# Single substitutions in a nanobody against a Gemmatimonadota HMA domain

The target was a heavy-metal-associated (HMA) domain-containing protein from Gemmatimonadota, and the sequence used may represent only one domain of it. Its site comprised a helical face with neighbouring strands and loops. The binder was a 114-residue nanobody (VHH), numbered sequentially. All structures and binding changes were predicted by computation, and none was checked experimentally.

Target sequence: MTQRSPAQPAVTQPASASRTVTLAVKGMTCAGCVLGTQKVLTRLPGVAKADVSYEKGTAVVTYDPAKVTVEQMIAAIKTLGYTASIVAPATG

Starting nanobody: QVQLVESGGGLVQVGGSLRLSCVVSGSISSLATIGWYRQAPGKRREMVADIEGGDAKYYAGSVKGRFTISRDNAKKTSYLQMNNVKPEDTGVYYCRLRSFGDYWGQGTQVTVSS

Predicted starting complex, target first:
């Protein structure tokens, strides 16, 4: 017997709404750790780009806020044994 | 287990001001994104404003400069300050919480009258 799913919410999505966040990443001890960090971030649906710097200990992530949250990015980095926190945005 | 309750809606005159509140009950991450959406009769629900973890704020073009989103993490509350309201601002306003889950409130009616 087939089951019917509940109706989906009808929400207007922001057009081409990409955002950028900078994360401070602790625990990357070598340049090779950058590739793993990039990989777990770019695998998240909605992440367009992840610029990870071993030297600065940062990840600059470009993303679609309709598909992914900053909290999910932090959780993905944690799976590698690293920790991440939000670098405070400019006061707005 | 997370519940969102909007309040502060009602009747407001064109050019007036109104402040909406969204209280989150249950466990909430300070990293969660809280947003305000609205739906006018016959229209689709649209984003009005977002506030992300770290307090980055984003607005729809139609409300920029007139509306201000804020959050108080200690009170688990987001506010939408609506200034210089226009008839086009009439609708049901919904609070949305995005964390690992995606949660909506029941909505609060805002009606702008001349």
């Amino acid at each position: 017997m087939t089951q019917r799913s509940p109706a989906q919410p009808a929400v207007t999505q922001p057009a081409s709404a990409s955002r950028t966040v900078t994360l401070a990443v602790k625990g990357m001890t070598c340049a090779g750790c950058v590739l793993g960090t990039q990989k777990v971030l770019t695998r998240l649906p909605g992440v367009a780009k992840a610029d990870v710097s071993y030297e600065k200990g940062t990840a600059v992530v470009t993303y679609d806020p309709a598909k992914v949250t900053v909290e999910q990015m932090i959780a993905a980095i944690k799976t590698l044994g690293y920790t991440a926190s939000i670098v405070a945005p400019a006061t707005g | 287990q997370v519940q969102l309750v909007e309040s502060g809606g009602g009747l407001v005159q064109v050019g007036g001001s109104l402040r909406l509140s969204c209280v989150v009950s249950g466990s909430i991450s300070s990293l969660a994104t809280i947003g305000w959406y609205r739906q006018a009769p016959g229209k689709r629900r649209e984003m009005v404003a977002d506030i992300e973890g770290g307090d980055a704020k984003y607005y729809a073009g139609s409300v920029k400069g007139r509306f201000t989103i804020s959050r108080d993490n200690a009170k688990k509350t987001s506010y939408l300050q609506m200034n210089n309201v226009k008839p086009e601002d009439t609708g049901v306003y919904y609070c949305r919480l995005r964390s690992f889950g995606d949660y909506w409130g029941q909505g609060t009616q805002v009606t702008v009258s001349s």

In the starting model, nanobody residues S29, L31, S99 and F100 gathered around the target's helical E71. In CDR2, D50, E52 and Y58 met the target's strand residue R19, and E52 also hydrogen-bonded to target Y63. R98 of CDR3 reached the target loop at P65, while framework residues Y37, R45 and W104 touched target V11 and T12.

Each mutant carried one nanobody substitution and was compared with the template, the best design up to that point.

## A32K

Introducing A32K into CDR1 decreased the predicted affinity. A32 had only grazed target E71, and the mutant could not be placed reliably. Although lysine can pair with glutamate, its long, charged side chain apparently found no useful arrangement here.

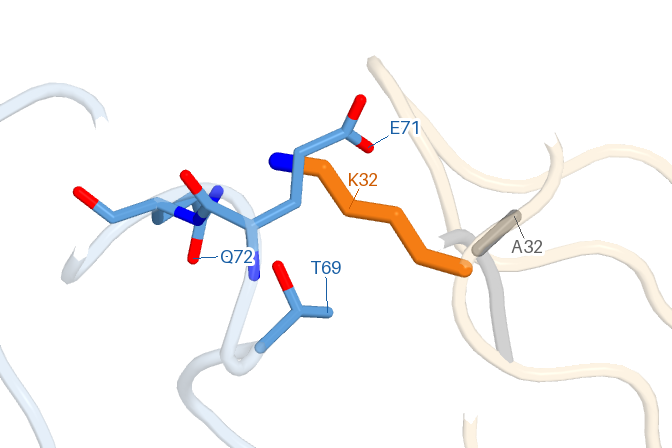
A32K near target T69, E71 and Q72, with the mutant laid onto the template's pose (old side chain gray, new one orange, target residues blue). In every panel, a dashed line is a polar contact in that particular model; the text counts only contacts that most of the models share.

## Y58E

Against the template, Y58E was predicted to bind far more weakly. The CDR2 tyrosine had rested against target R19, whereas the mutant had no dependable binding mode. An aromatic ring offers arginine a broad, flat surface, which a complementary charge seemingly could not replace.

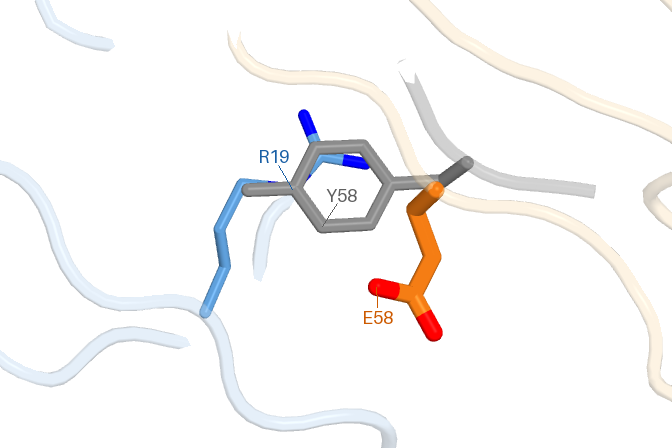
Y58E beside target R19.

## G54D

The modelled G54D complex was less tight than that of the template. G54, in CDR2, had lightly brushed target I86 and P89, and the mutant's orientation was uncertain. Aspartate may have been penalized for bringing charge to these nonpolar residues, or for restricting a flexible turn.

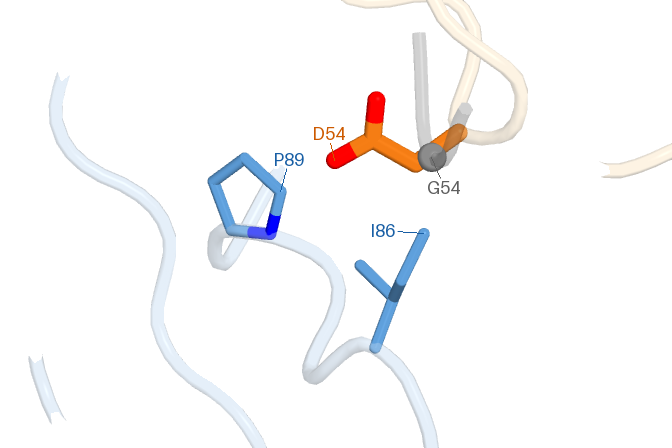
G54D with target I86 and P89.

## L31P

Introducing L31P lowered the computed affinity. The CDR1 leucine had lain against E71 and I74 of the target helix, and no trustworthy complex emerged with proline. Proline has less reach and constrains the backbone, either of which could have disrupted this contact.

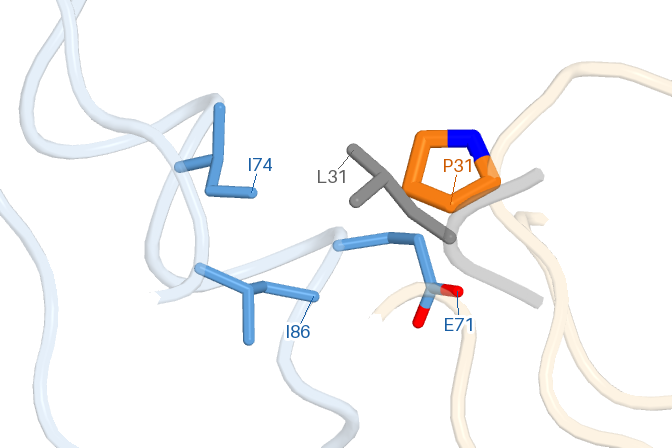
L31P near target E71, I74 and I86.

## D50L

D50L and the template were about equivalent in predicted binding, and the substitution was not kept. D50 had formed a salt bridge with target R19. The mutant adopted a shifted pose in which L50 contacted target P65 and A66, and E52 lost its own salt bridge to R19.

Meanwhile, nanobody T33 met target T69, E52 settled against Y63, and R98 hydrogen-bonded to the A66 backbone. These gains probably offset the lost ion pairs.

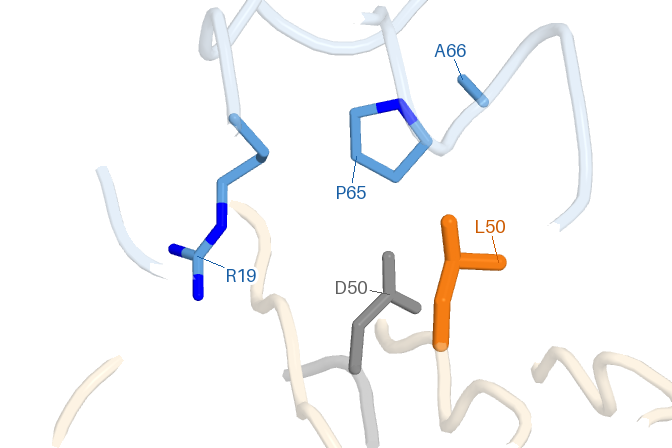
D50L with target R19, P65 and A66.

## R98A

The R98A mutant was expected to bind less tightly than the template. R98 had hydrogen-bonded to the backbone of target P65, but also sat near the like-charged R19. Alanine removed any such repulsion, yet gave no reliable pose, suggesting that a methyl group was too small to engage the target loop.

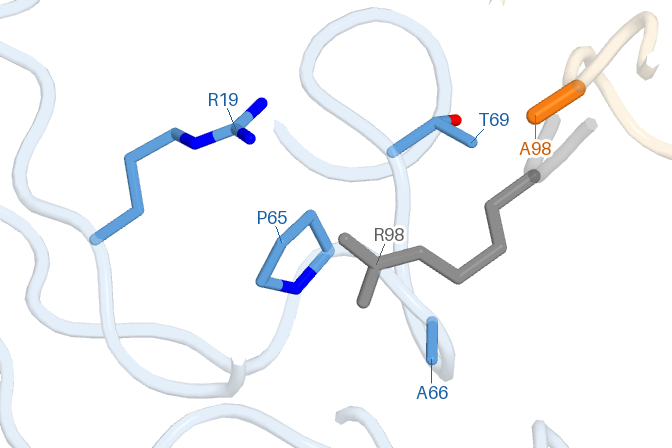
R98A with target R19, P65, A66 and T69.

## L31Y

Introducing L31Y reduced the predicted affinity. Leucine's contacts with target E71 and I74 gave way to an uncertain binding mode. Taken with L31P, this suggested that the helix surface suited a medium-sized aliphatic side chain better than either proline or a bulky aromatic ring.

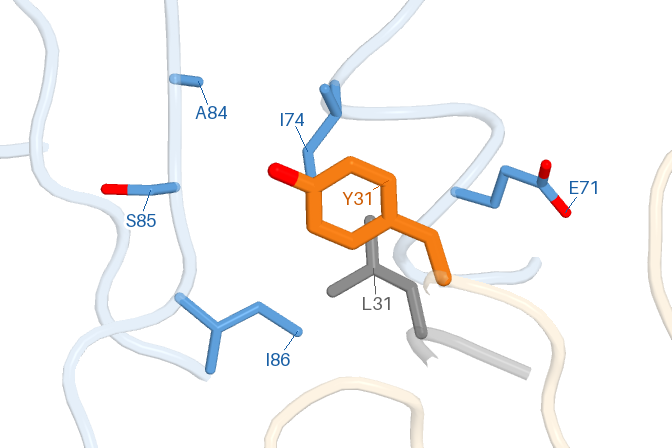
L31Y near target E71, I74 and A84 to I86.

## S99A

Compared with the template, S99A was weaker in the prediction. The CDR3 serine had hydrogen-bonded to target E71, and the mutant could not be docked with confidence. Alanine lacks only the hydroxyl, so the loss of this donor to the glutamate was the likely cause.

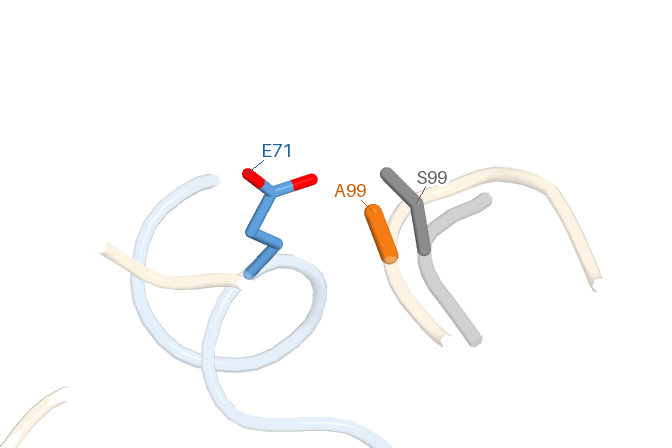
S99A beside target E71.

## Y58F

The Y58F complex was predicted to be far tighter than that of the template. Phenylalanine preserved tyrosine's contact with target R19 and also lay against A90 and T91 in the C-terminal loop. Elsewhere, nanobody A56 gained contact with A90, and R98 added a hydrogen bond to the A66 backbone.

Removing the hydroxyl probably let the loop close against the ring without burying a polar group. As with Y58E, the result pointed to the value of an aromatic surface. Y58F became the template.

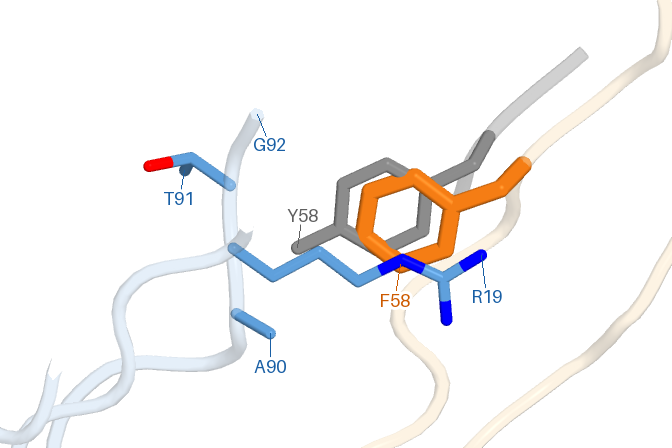
Y58F with target R19, A90, T91 and G92.

## D50Y

Introducing D50Y into the Y58F template sharply decreased the computed affinity. The salt bridge to target R19 was forfeited, and no credible pose took its place. Since leucine had been tolerated in the earlier template, charge loss alone seemed an incomplete explanation; tyrosine may have been too large for a compensating shift.

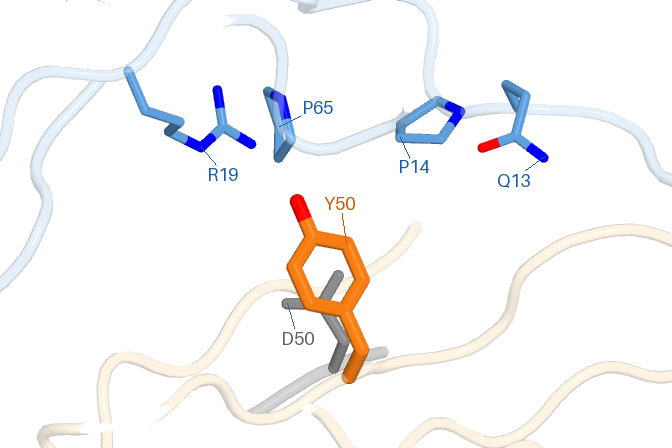
D50Y with target Q13, P14, R19 and P65.

## A56P

Relative to the template, A56P was predicted to be much weaker. The CDR2 alanine had nestled against target P89 and A90, while the mutant's placement was unresolved. Proline is also nonpolar, so its backbone constraint or ring shape was the more plausible problem.

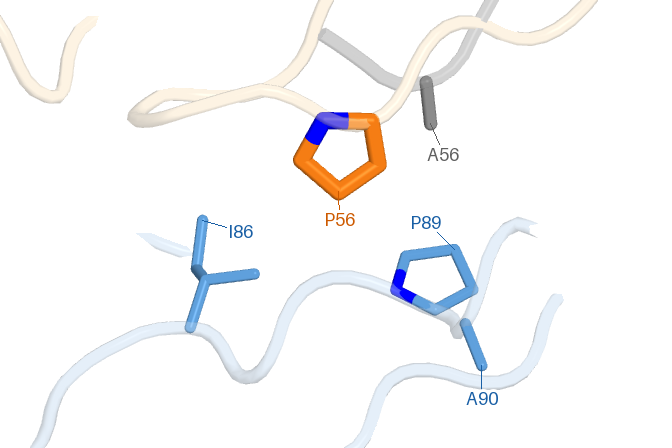
A56P near target I86, P89 and A90.

## G53I

The modelled G53I complex was far less tight than that of the template. G53, in CDR2, had made only marginal contact with target I86. Isoleucine reached target V70 and E71, but the pose shifted, S29 lost its hydrogen bond to E71, and L31 left E71 and I74. The added bulk appeared to displace CDR1, costing more than the new contacts supplied.

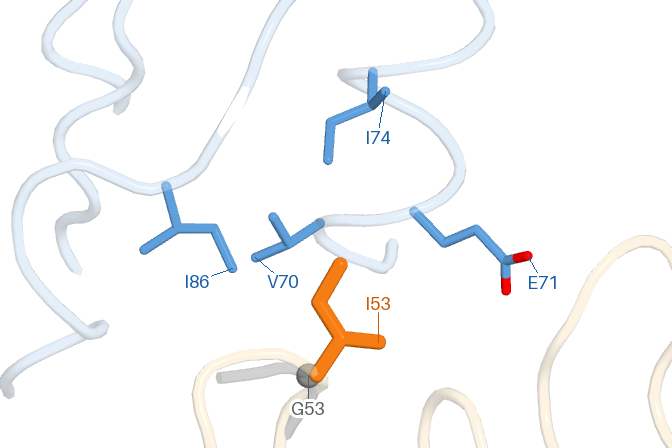
G53I with target V70, E71, I74 and I86.

## A32H

Introducing A32H left the predicted affinity essentially unchanged, and the template was retained. Alanine had skimmed target E71, and histidine made no persistent contact. Nanobody E52 gained packing against Y63 and F100 a backbone hydrogen bond to E71, whereas S99 lost its bond to E71, and R45 and W104 lost contact with target P9.

These exchanges apparently balanced. Position 32 could thus accept a larger residue, although the contacts did not explain why histidine fared better than lysine.

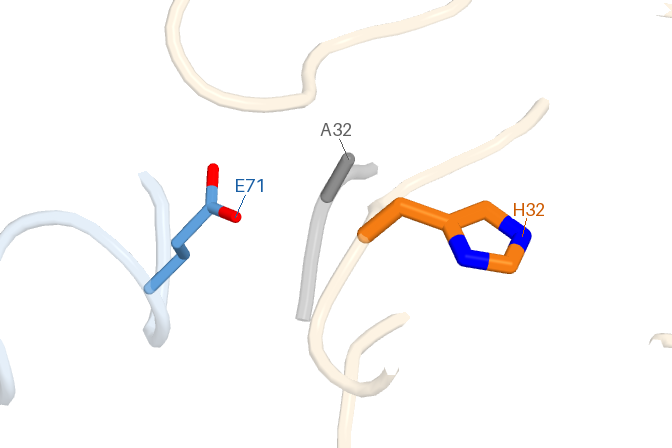
A32H near target E71.

## G101A

G101A was comparable to the template in computed binding and was not adopted. Neither residue at this CDR3 position touched the target consistently, so the extra methyl group presumably had little to gain or disturb.

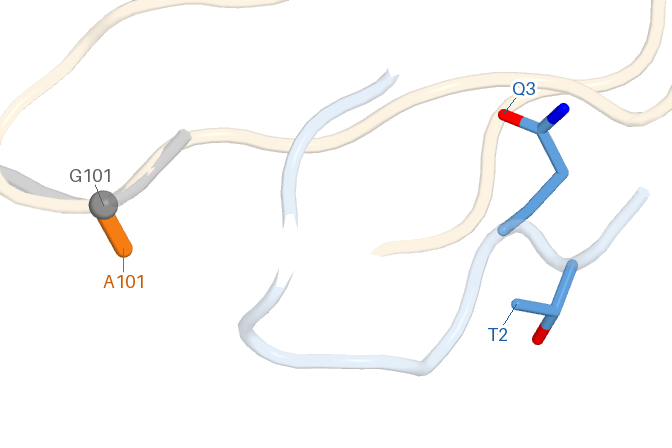
G101A with target T2 and Q3.

## R98L

The R98L mutant was predicted to bind more tightly than the template. Arginine had hydrogen-bonded to the backbone of target P65 and A66 and touched T69; leucine instead lay along K67, V68 and T69. Nanobody R96 now bonded to the A66 backbone, S99 gained a backbone hydrogen bond to Q72, and E52 packed against Y63. Framework contacts from Y37 and R45 to target P9, V11 and T12 were lost.

Together with R98A, this suggested that the position needed enough bulk to cover the loop, but no positive charge. R98L was carried forward, making Y58F/R98L the template.

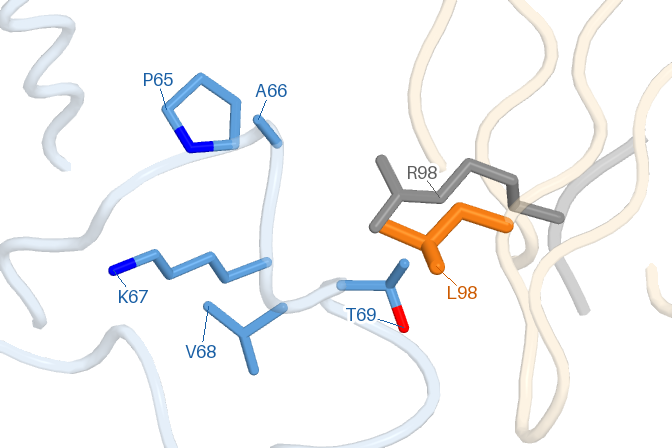
R98L with target residues P65 to T69.

## R96N

Introducing R96N into CDR3 greatly decreased the predicted affinity. R96 had supplied the hydrogen bond to the backbone of target A66, and the mutant yielded no dependable complex. Asparagine can also donate hydrogen bonds, but was probably too short to span the gap.

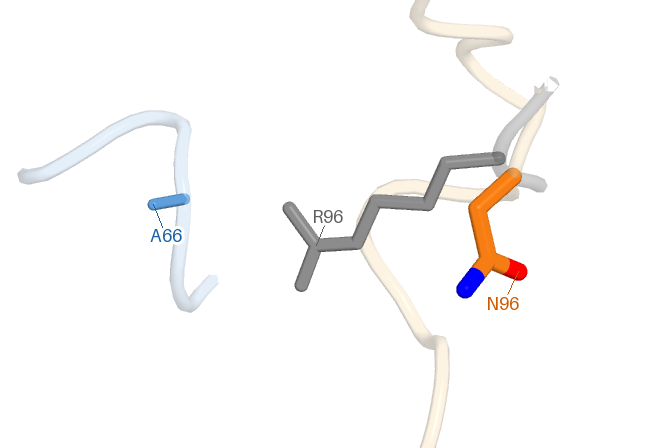
R96N near target A66, with the mutant laid onto the template's pose.

## F58R

Against the template, F58R was computed to be far weaker. Phenylalanine had contacted target R19, A90 and T91, whereas arginine touched P65, and the salt bridge between D50 and R19 disappeared. Repulsion from R19 may have contributed, but the poor predictions for both glutamate and arginine pointed chiefly to the missing aromatic ring.

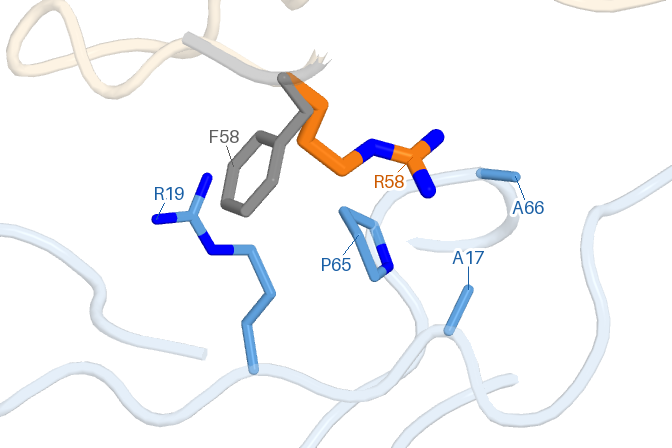
F58R with target A17, R19, P65 and A66, with the template laid onto the mutant's pose.

## The resulting design

The best design overall was Y58F/R98L. It was predicted to bind far more strongly than the starting nanobody, and its interface was modelled with confidence.

Final nanobody: QVQLVESGGGLVQVGGSLRLSCVVSGSISSLATIGWYRQAPGKRREMVADIEGGDAKFYAGSVKGRFTISRDNAKKTSYLQMNNVKPEDTGVYYCRLLSFGDYWGQGTQVTVSS

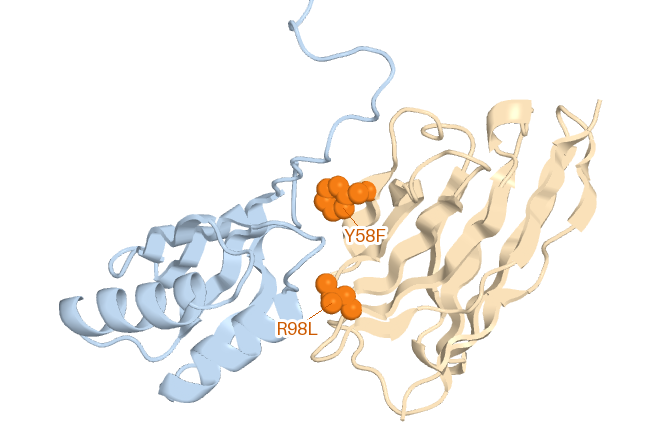
The whole final complex, with the target pale blue, the nanobody pale orange and the substituted side chains F58 and L98 as orange spheres.

## What the predictions favored

Around target R19, the predictions favored a nonpolar aromatic ring at nanobody position 58 that also reached A90 and T91. The acidic D50 and E52 paired with R19, although leucine at 50 was tolerated in a shifted pose. Along the target loop from A66 to T69, they favored leucine at 98 for packing and a long donor, R96, for the backbone. At the target helix, they favored a hydroxyl at 99 for E71 and leucine at 31. S29 and F100 also contacted this helix but were never varied.

The changes to avoid, by these predictions, were charge at 58, bulk at 53, aspartate at 54, proline at 31 or 56, tyrosine at 31 or 50, lysine at 32, and short side chains at 96 or 98. Histidine at 32 and alanine at 101 offered no predicted advantage.